# Mutating an antibody Fv against TNF ligand superfamily member 13

The target is human tumor necrosis factor ligand superfamily member 13: AVLTQKQKKQHSVLHLVPINATSKDDSDVTEVMWQPALRRGRGLQAQGYGVRIQDAGVYLLYSQVLFQDVTFTMGQVVSREGQGRQETLFRCIRSMPSHPDRAYNSCYSAGVFHLHQGDILSVIIPRARAKLNLSPHGTFLGFVKL

The starting Fv, numbered sequentially along each of VH and VL: VH: QVQLQESGPGLVKPSETLSLTCTVSGFSISKSDLHWVRQAPGKGLEWLGVIEFEGFTIYNTPFTSRLTISVDTSKNQFSLKLSSVTAADTAVYYCARLNSDGKNHWGQGTLVTVSS VL: EIVLTQSPDFQSVTPKEKVTITCRASQSVINNFHWYQQKPDQSPKLLIKHVSESASGIPSRFSGSGSGTDFTLTINSLEAEDAATYYCQQTISDPFTFGQGTKLEIK

In silico complex, binder last:
């Protein structure tokens, strides 16, 4: 059968891997700086520590952070900043093994959210100078517009 | 210039709610670990709880049913409410910015007396 | 909850003497361990952070040592102004906990 050429609807995708993780003196969190590893489509812009939403819509968001830290409780928050507000979309919490040789654990979360144009999404670890493994296989952030 | 300053009533009646406010400057209140610590007269320091990023709270176990810590970022303030107080809650109350990495800033402390 | 036990509770000492205060944790705190000085009617003041790092402005006569569960604060030549109560603190786990305190007085 000859298929008429139709305009196919494709999902925008942005998969990000870490460049760095930093803590500022005026805060008690660790923030992750991202770079694109896979991009398809438009409407999502990596901006260092954040991702700007250019096209409003419904998105699947996912994040994983691999921790190498002895602090007993670790995890991350995926935070949205928009229209003068900051709010948590989802939070992941993990207990860490106490022995230094075993102080590895990963925290993965995903969810579906309606995002608005101009929203800035970021990953925040609520521990100052948290020790992360920055391997792109262990720490990542992703967006799929549905 | 990190600063923290406690304010609130110095006298509270038994069974009522103790309410304190800490006003802060010199750091990002929304991205900082904000603690309450108290010290009964002649006694040691007792950690009450913390409010972390996005309003996540952890309370010391004896206080989980009576303690509320909250933050108002627009006023650069965070607060403590301790319900159903007794004479055992008489103490100097400190607000503080502390973290697991040893960061350390304290308010001057305010005495709250629980008395009829 | 991690319990910190200080020793001694009280010590009366002569100026210029060496003073040693110990703190034992009920489980390992690695190096998330700190010492505070508190004078009457004042808030606690950080002396030593991360076991052995002097806080800003702290005289060199104060030093800290130890690891894991056993920690020591040393004042090498006690001065009259060092009369205070000293607290250890762990920050490896919530709740952050303090030792019961060691009161130093000058003879």
């Amino acid at each position: 059968a000859v298929l008429t050429q139709k305009q196919k609807k494709q999902h925008s995708v942005l998969h990000l891997v870490p460049i760095n993780a930093t803590s500022k003196d005026d805060s008690d969190v660790t923030e992750v700086m991202w770079q694109p590893a896979l991009r398809r489509g438009r409407g999502l812009q990596a901006q260092g520590y954040g991702v700007r939403i250019q096209d409003a819509g419904v998105y699947l968001l996912y994040s994983q952070v691999l921790f190498q830290d002895v602090t007993f409780t670790m995890g991350q928050v995926v935070s949205r900043e928009g229209q003068g507000r900051q709010e948590t979309l989802f939070r992941c919490i993990r207990s860490m093994p106490s022995h230094p040789d075993r102080a590895y654990n990963s925290c993965y979360s995903a969810g579906v959210f309606h995002l608005h144009q101009g929203d800035i999404l970021s990953v925040i670890i609520p521990r100052a100078r948290a020790k992360l493994n920055l391997s792109p296989h262990g720490t990542f952030l992703g967006f799929v517009k549905l | 210039q990190v600063q923290l300053q406690e304010s609130g009533p110095g006298l509270v009646k038994p069974s009522e709610t103790l309410s304190l406010t800490c006003t802060v400057s010199g750091f990002s209140i929304s991205k900082s670990d904000l603690h309450w610590v108290r010290q009964a007269p002649g006694k040691g320091l007792e950690w009450l709880g913390v409010i972390e990023f996005e309003g996540f709270t952890i309370y010391n176990t004896p206080f989980t049913s009576r303690l509320t810590i909250s933050v108002d970022t627009s006023k650069n303030q965070f607060s403590l409410k301790l319900s159903s107080v007794t004479a055992a809650d008489t103490a100097v109350y400190y607000c503080a910015r502390l973290n697991s990495d040893g960061k350390n800033h304290w308010g001057q402390g305010t005495l709250v007396t629980v008395s009829s | 909850e991690i319990v910190l036990t200080q020793s001694p509770d009280f010590q009366s000492v002569t100026p210029k003497e060496k003073v040693t205060i110990t703190c034992r944790a009920s489980q390992s705190v690695i190096n998330n361990f700190h010492w505070y000085q508190q004078k009457p009617d004042q808030s606690p003041k950080l002396l030593i952070k991360h076991v052995s790092e002097s806080a800003s402005g702290i005289p060199s006569r104060f030093s800290g040592s130890g690891s894991g569960t056993d920690f020591t604060l040393t004042i090498n030549s006690l001065e009259a102004e060092d009369a205070a109560t000293y607290y250890c603190q762990q920050t490896i786990s919530d709740p952050f906990t303090f030792g019961q305190g060691t009161k130093l007085e000058i003879k």

None of these antibodies has been made or assayed; all structures and binding effects are predictions.

## 1. VH D101N

Would VH D101N leave binding unaffected?

No, predicted binding drops. VH D101 forms a salt bridge with target R129, which neutral asparagine cannot keep. That may explain the loss, though the mutant's pose is uncertain. The starting sequence remains the working design.

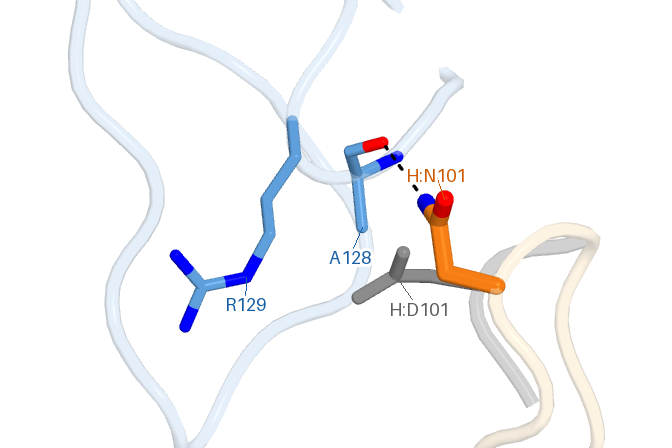
VH D101N near target A128 and R129, with the old side chain gray, the new one orange and target residues blue. Each close-up shows one of several predicted models, with close polar atoms joined by dashes; the discussion ignores those that don't recur across predictions.

## 2. VH E54D

What does VH E54D do to binding?

It sharply reduces predicted binding and is discarded. The glutamate hydrogen-bonds to target S79 and T88. Aspartate keeps the charge but is shorter, so reach may matter in this background; its own contacts are unresolved.

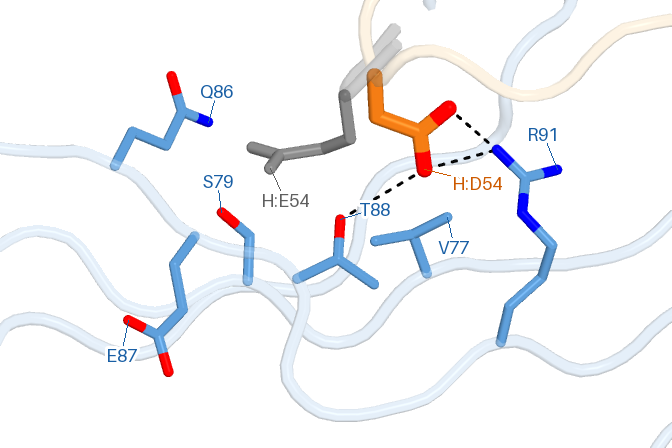
VH E54D beside target S79, T88 and R91.

## 3. VH S28Y + E54Q + D101W

Which binds more tightly, VH S28Y + E54Q + D101W or the working design?

The working design is predicted to, and it stays. The original residues contact target D26, S79/T88 and R129, respectively. Removing two negative charges may hurt, but the mutant cannot be placed reliably and no mutation can be singled out.

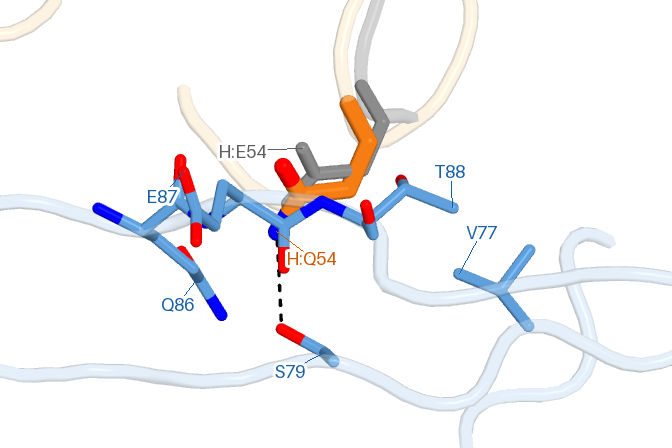
VH E54Q with target S79, Q86 and T88.

## 4. VH N99K

True or false: would VH N99K outperform the working design?

False: predicted binding is far weaker, so asparagine stays. It hydrogen-bonds to target D28. Lysine would complement that charge, so its length may be the difficulty, although no dependable pose confirms this.

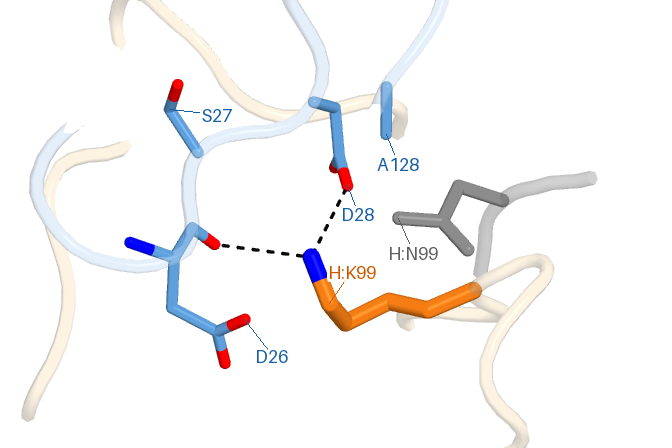
VH N99K near target D26, S27 and D28.

## 5. VH D33H

Is binding indifferent to VH D33H?

Essentially yes, in the prediction. Histidine removes a negative charge beside target D28, keeps the backbone hydrogen bond to it and reaches target P126. Contacts lost elsewhere, with target D26 and T88, may cancel the benefit. The mutation is not kept.

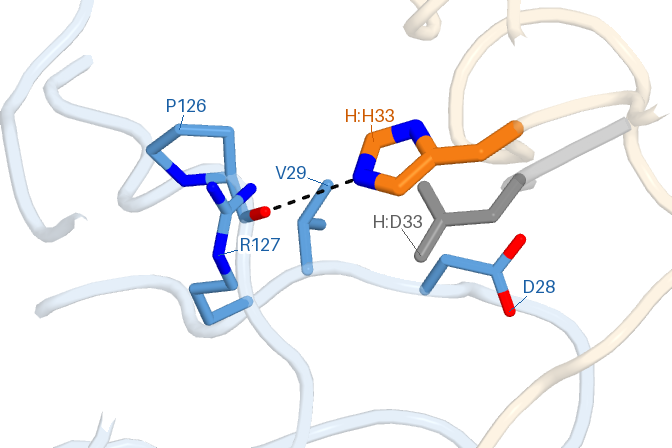
VH D33H with target D28 and P126.

## 6. VH S32H + E52Y + F56Y + D101N

How does VH S32H + E52Y + F56Y + D101N affect binding?

Computed binding falls steeply, and the set is dropped. It removes the acids that pair with target R91, R127 and R129, and enlarges a serine grazing target D26–D28. Lost attraction or crowding could contribute, but the new arrangement is unclear.

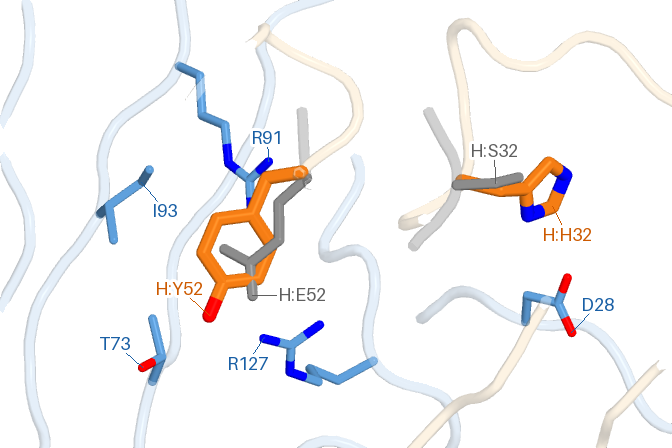
VH E52Y + S32H near target D28, R91 and R127, with the old binder overlaid on the new pose.

## 7. VH F27H + F53I and VL I30G + S93F

Which holds the target better, the working design or VH F27H + F53I with VL I30G + S93F?

The working design, by a wide predicted margin, so it stands. All four original residues rest against the target, with VH F53 covering target V29, V77 and I124. Disrupted hydrophobic packing is plausible, though the replacements have no trustworthy placement.

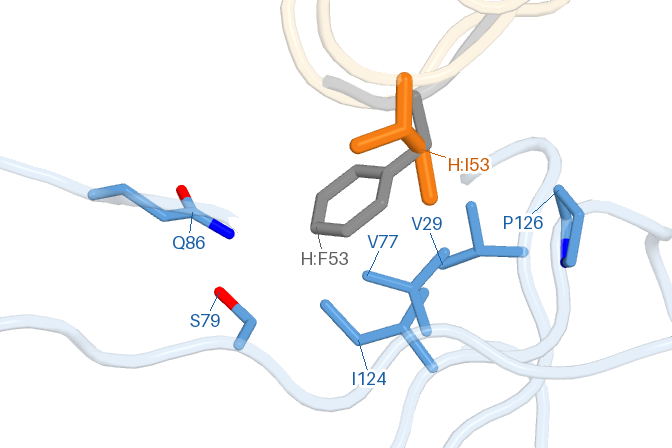
VH F53I among target V29, V77 and I124.

## 8. VH S32H + E54D and VL N31D

Is it true that VH S32H + E54D with VL N31D would beat the working design?

No, it is predicted to bind far more weakly and is set aside. VH S32 only skims the target, and VL N31 makes no consistent contact. The new contacts are unknown, but VH E54D, costly alone in this background, could suffice to explain the loss.

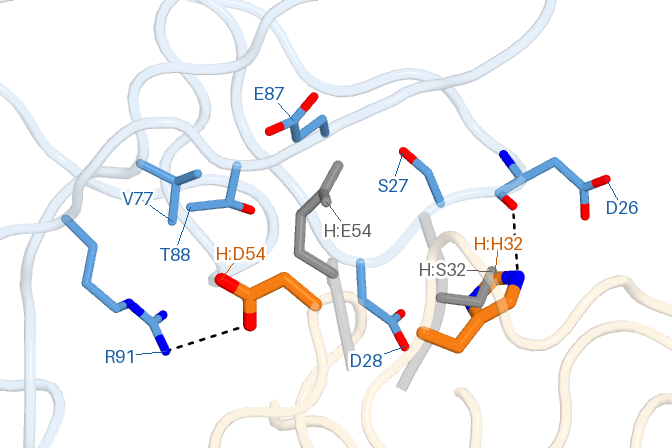
VH E54D + S32H with target D28, T88 and R91.

## 9. VH S28H + F53L and VL D94Q

Would binding stay level under VH S28H + F53L with VL D94Q?

No, modelled binding falls heavily, and none is retained. VH S28 bonds to target D26 through its backbone, while VL D94 only brushes target R127. Leucine may fill the hydrophobic patch less well than VH F53, but the pose is too uncertain to tell.

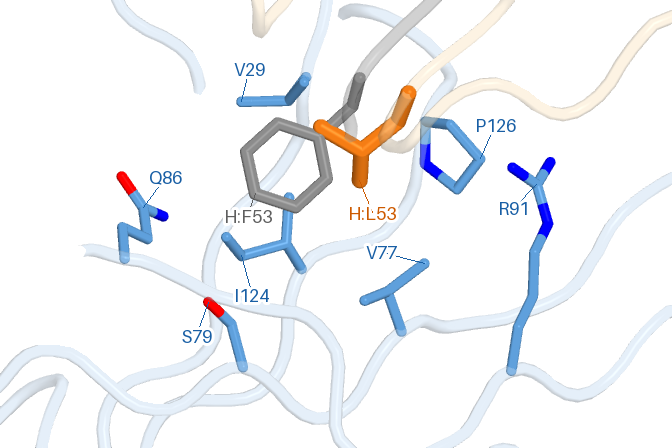
VH F53L among target V29, V77 and I124.

## 10. VH K31D + R97K and VL I92Y

What follows from VH K31D + R97K with VL I92Y?

Predicted binding is much reduced, and the mutant is discarded. VH K31 and R97 form salt bridges with target E31 and D28, respectively, and VL I92 touches target V70. Charge reversal at VH 31 could cause repulsion, though no reliable structure supports that reading.

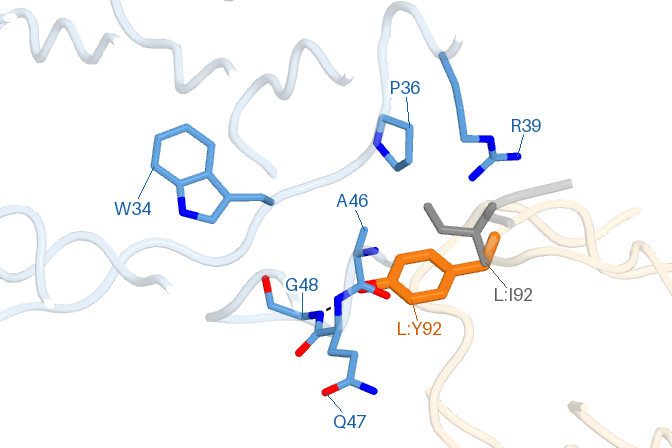
VL I92Y near target W34, P36 and R39, with the old binder overlaid on the new pose.

## 11. VL N32H

Does VL N32H or the working design bind more tightly?

The working design has the better predicted binding and is retained. The asparagine only grazes target T71, and histidine's position is unsettled, so the contacts do not explain the loss.

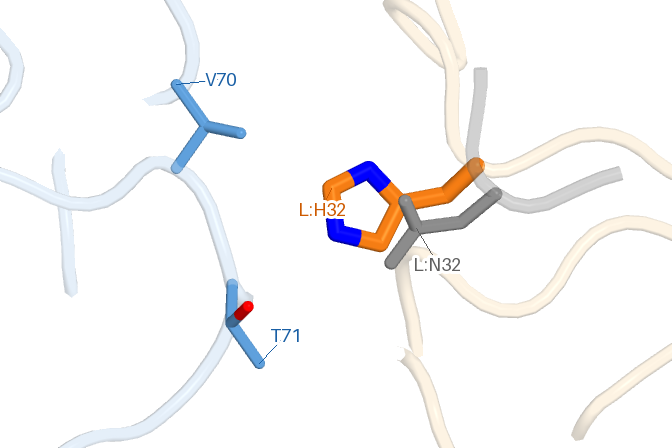
VL N32H beside target V70 and T71.

## 12. VH K31R

True or false: would VH K31R improve on the working design?

True, though the predicted gain is slight. Arginine preserves the salt bridge to target E31 and the backbone bond to target D28, while packing against target V29 recedes. No new contact explains the gain. This mutant becomes the working design.

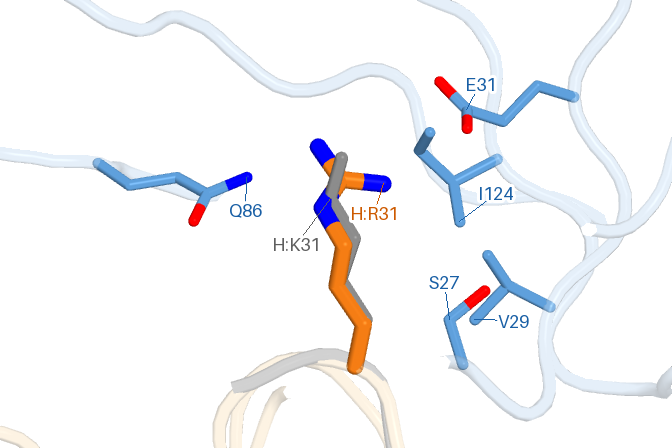
VH K31R with target S27, V29 and E31.

## 13. VH D33S + F56Y and VL N32K

Would VH D33S + F56Y with VL N32K leave binding unchanged?

No, predicted binding rises, and all three are carried forward. Serine keeps the backbone bond to target D28 without placing a like charge beside it. Tyrosine lies against target R91 and I93 as phenylalanine does, and lysine hardly meets the target. Reduced repulsion may help, but it is not isolated here, and VH D33H removes the same charge without a gain.

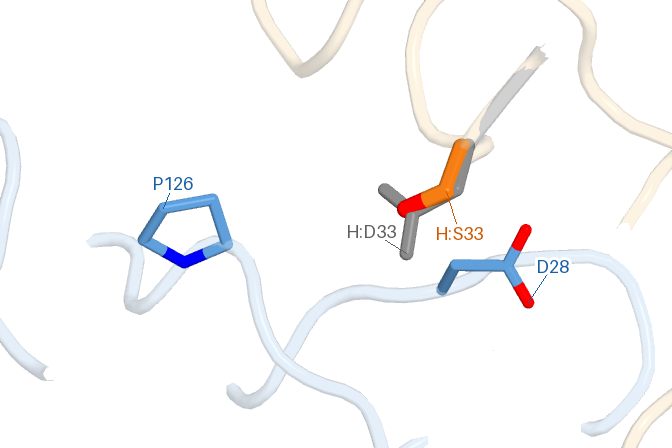
VH D33S beside target D28 and P126.

## 14. VH N99A

What is the binding consequence of VH N99A?

Predicted binding is about the same, so the working design stands. Alanine exchanges the hydrogen bond to target D28 for simple packing, while VH S100 gains a bond to the backbone of target A128. A small side chain appears sufficient here.

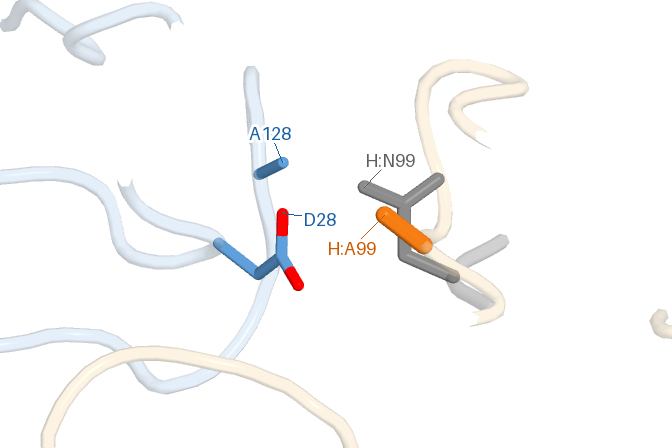
VH N99A with target D28 and A128.

## 15. VH E54S

Which is the tighter binder, VH E54S or the working design?

Neither: they look equivalent in the prediction, and glutamate stays. Serine loses the bond to target S79 but still engages target T88. VH R31 gains a salt bridge to target E81, which may compensate.

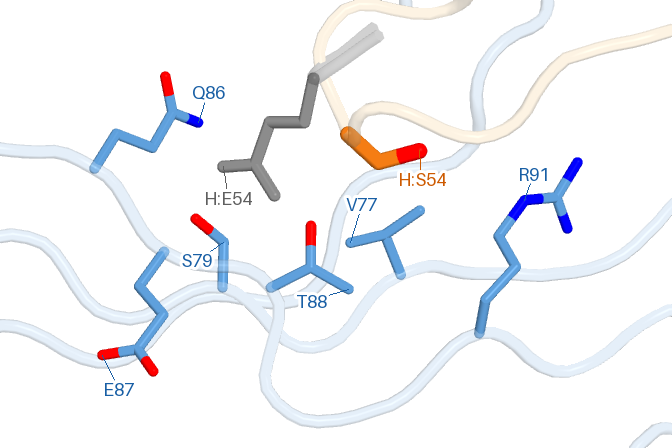
VH E54S near target V77, S79 and T88.

## 16. VH E52Y + E54D + D101N and VL I30S

Would VH E52Y + E54D + D101N with VL I30S outperform the working design?

No, the two are predicted to tie, and nothing is adopted. Salt bridges to target R127 and R129 become hydrogen bonds, and VL 30 loses most of its packing. New salt bridges, from VH D54 to target R91 and VH R31 to target E81, may offset this.

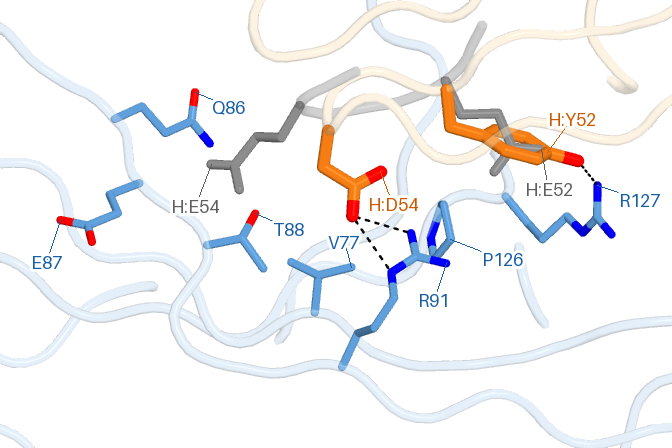
VH E54D + E52Y with target T88, R91 and R127.

## 17. VH F53M

Is it true that VH F53M would make no difference?

No, expected binding weakens, so phenylalanine stays. Methionine keeps target V77 and I124 and adds P126, but gives up V29 and S79. Neighboring VH E54 also loses hydrogen bonds. A broad, rigid ring seems to suit this patch better than a flexible chain.

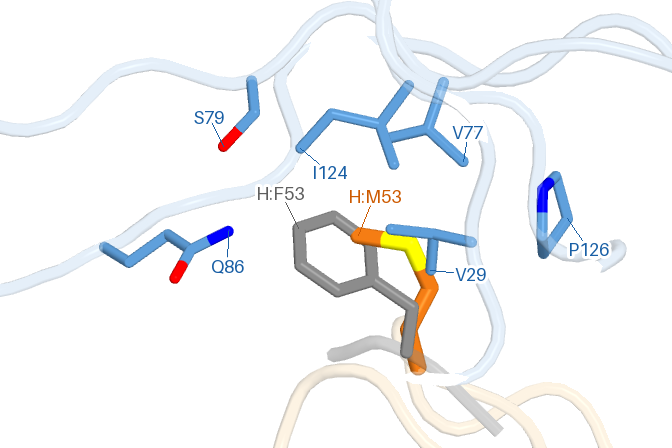
VH F53M among target V29, V77, I124 and P126.

## 18. VH S30N + E54D + N99A + S100D

How does binding respond to VH S30N + E54D + N99A + S100D?

Predicted binding improves, and all four are kept. VH D54 gives up target S79 but bonds to target T88 and pairs with R91. VH D100 settles against target R127, VH A99 against target D28, and VH N30 lightly touches target E81 and Q86. Acids near these arginines may help, though no mutation earns sole credit. VH E54D, damaging alone in the starting sequence, apparently depends on its surroundings.

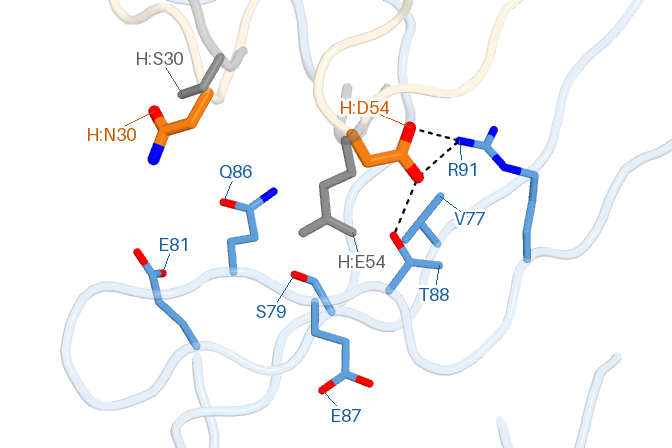
VH E54D + S30N with target E81, Q86, T88 and R91.

## What does this target want from a binder?

The best design overall carries VH S30N + K31R + D33S + E54D + F56Y + N99A + S100D and VL N32K: VH: QVQLQESGPGLVKPSETLSLTCTVSGFSINRSSLHWVRQAPGKGLEWLGVIEFDGYTIYNTPFTSRLTISVDTSKNQFSLKLSSVTAADTAVYYCARLADDGKNHWGQGTLVTVSS VL: EIVLTQSPDFQSVTPKEKVTITCRASQSVINKFHWYQQKPDQSPKLLIKHVSESASGIPSRFSGSGSGTDFTLTINSLEAEDAATYYCQQTISDPFTFGQGTKLEIK

It is predicted to bind far better than the start, with moderate confidence in the modelled interface.

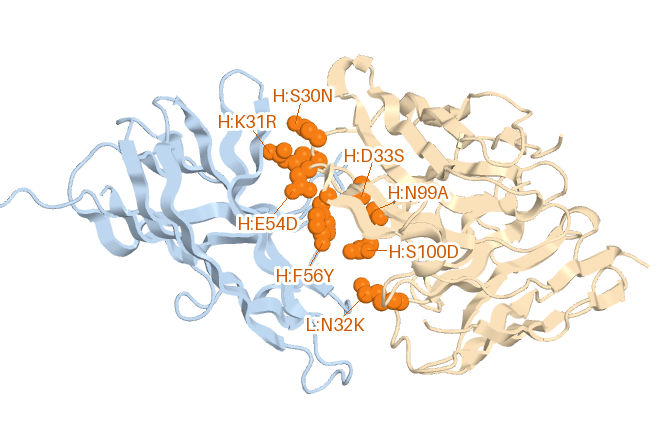
The final complex, with the target pale blue, the binder pale orange and side chains that differ from the start as orange spheres.

The predictions favor complementary charges around an aromatic anchor, VH F53, which covers target V29, V77, I124 and P126. Basic side chains meet the target's acids: VH R31 pairs with E31 and E81, and VH R97 and K103 with D28. Acidic VH E52, D54, D100 and D101 face the target's arginines R91, R127 and R129. Small residues suit VH 33 and 99, VH S28 holds target D26, and VL 30, 32, 92 and 93 add contacts around target V70 and F72.

The predictions disfavor losing the ring at VH 53, lysine at VH 99, histidine at VL 32 and neutralizing VH D101 on its own. An acid at VH 31 is suspect, although it appears only in combination, and the best side chain at VH 54 seems to depend on the mutations around it.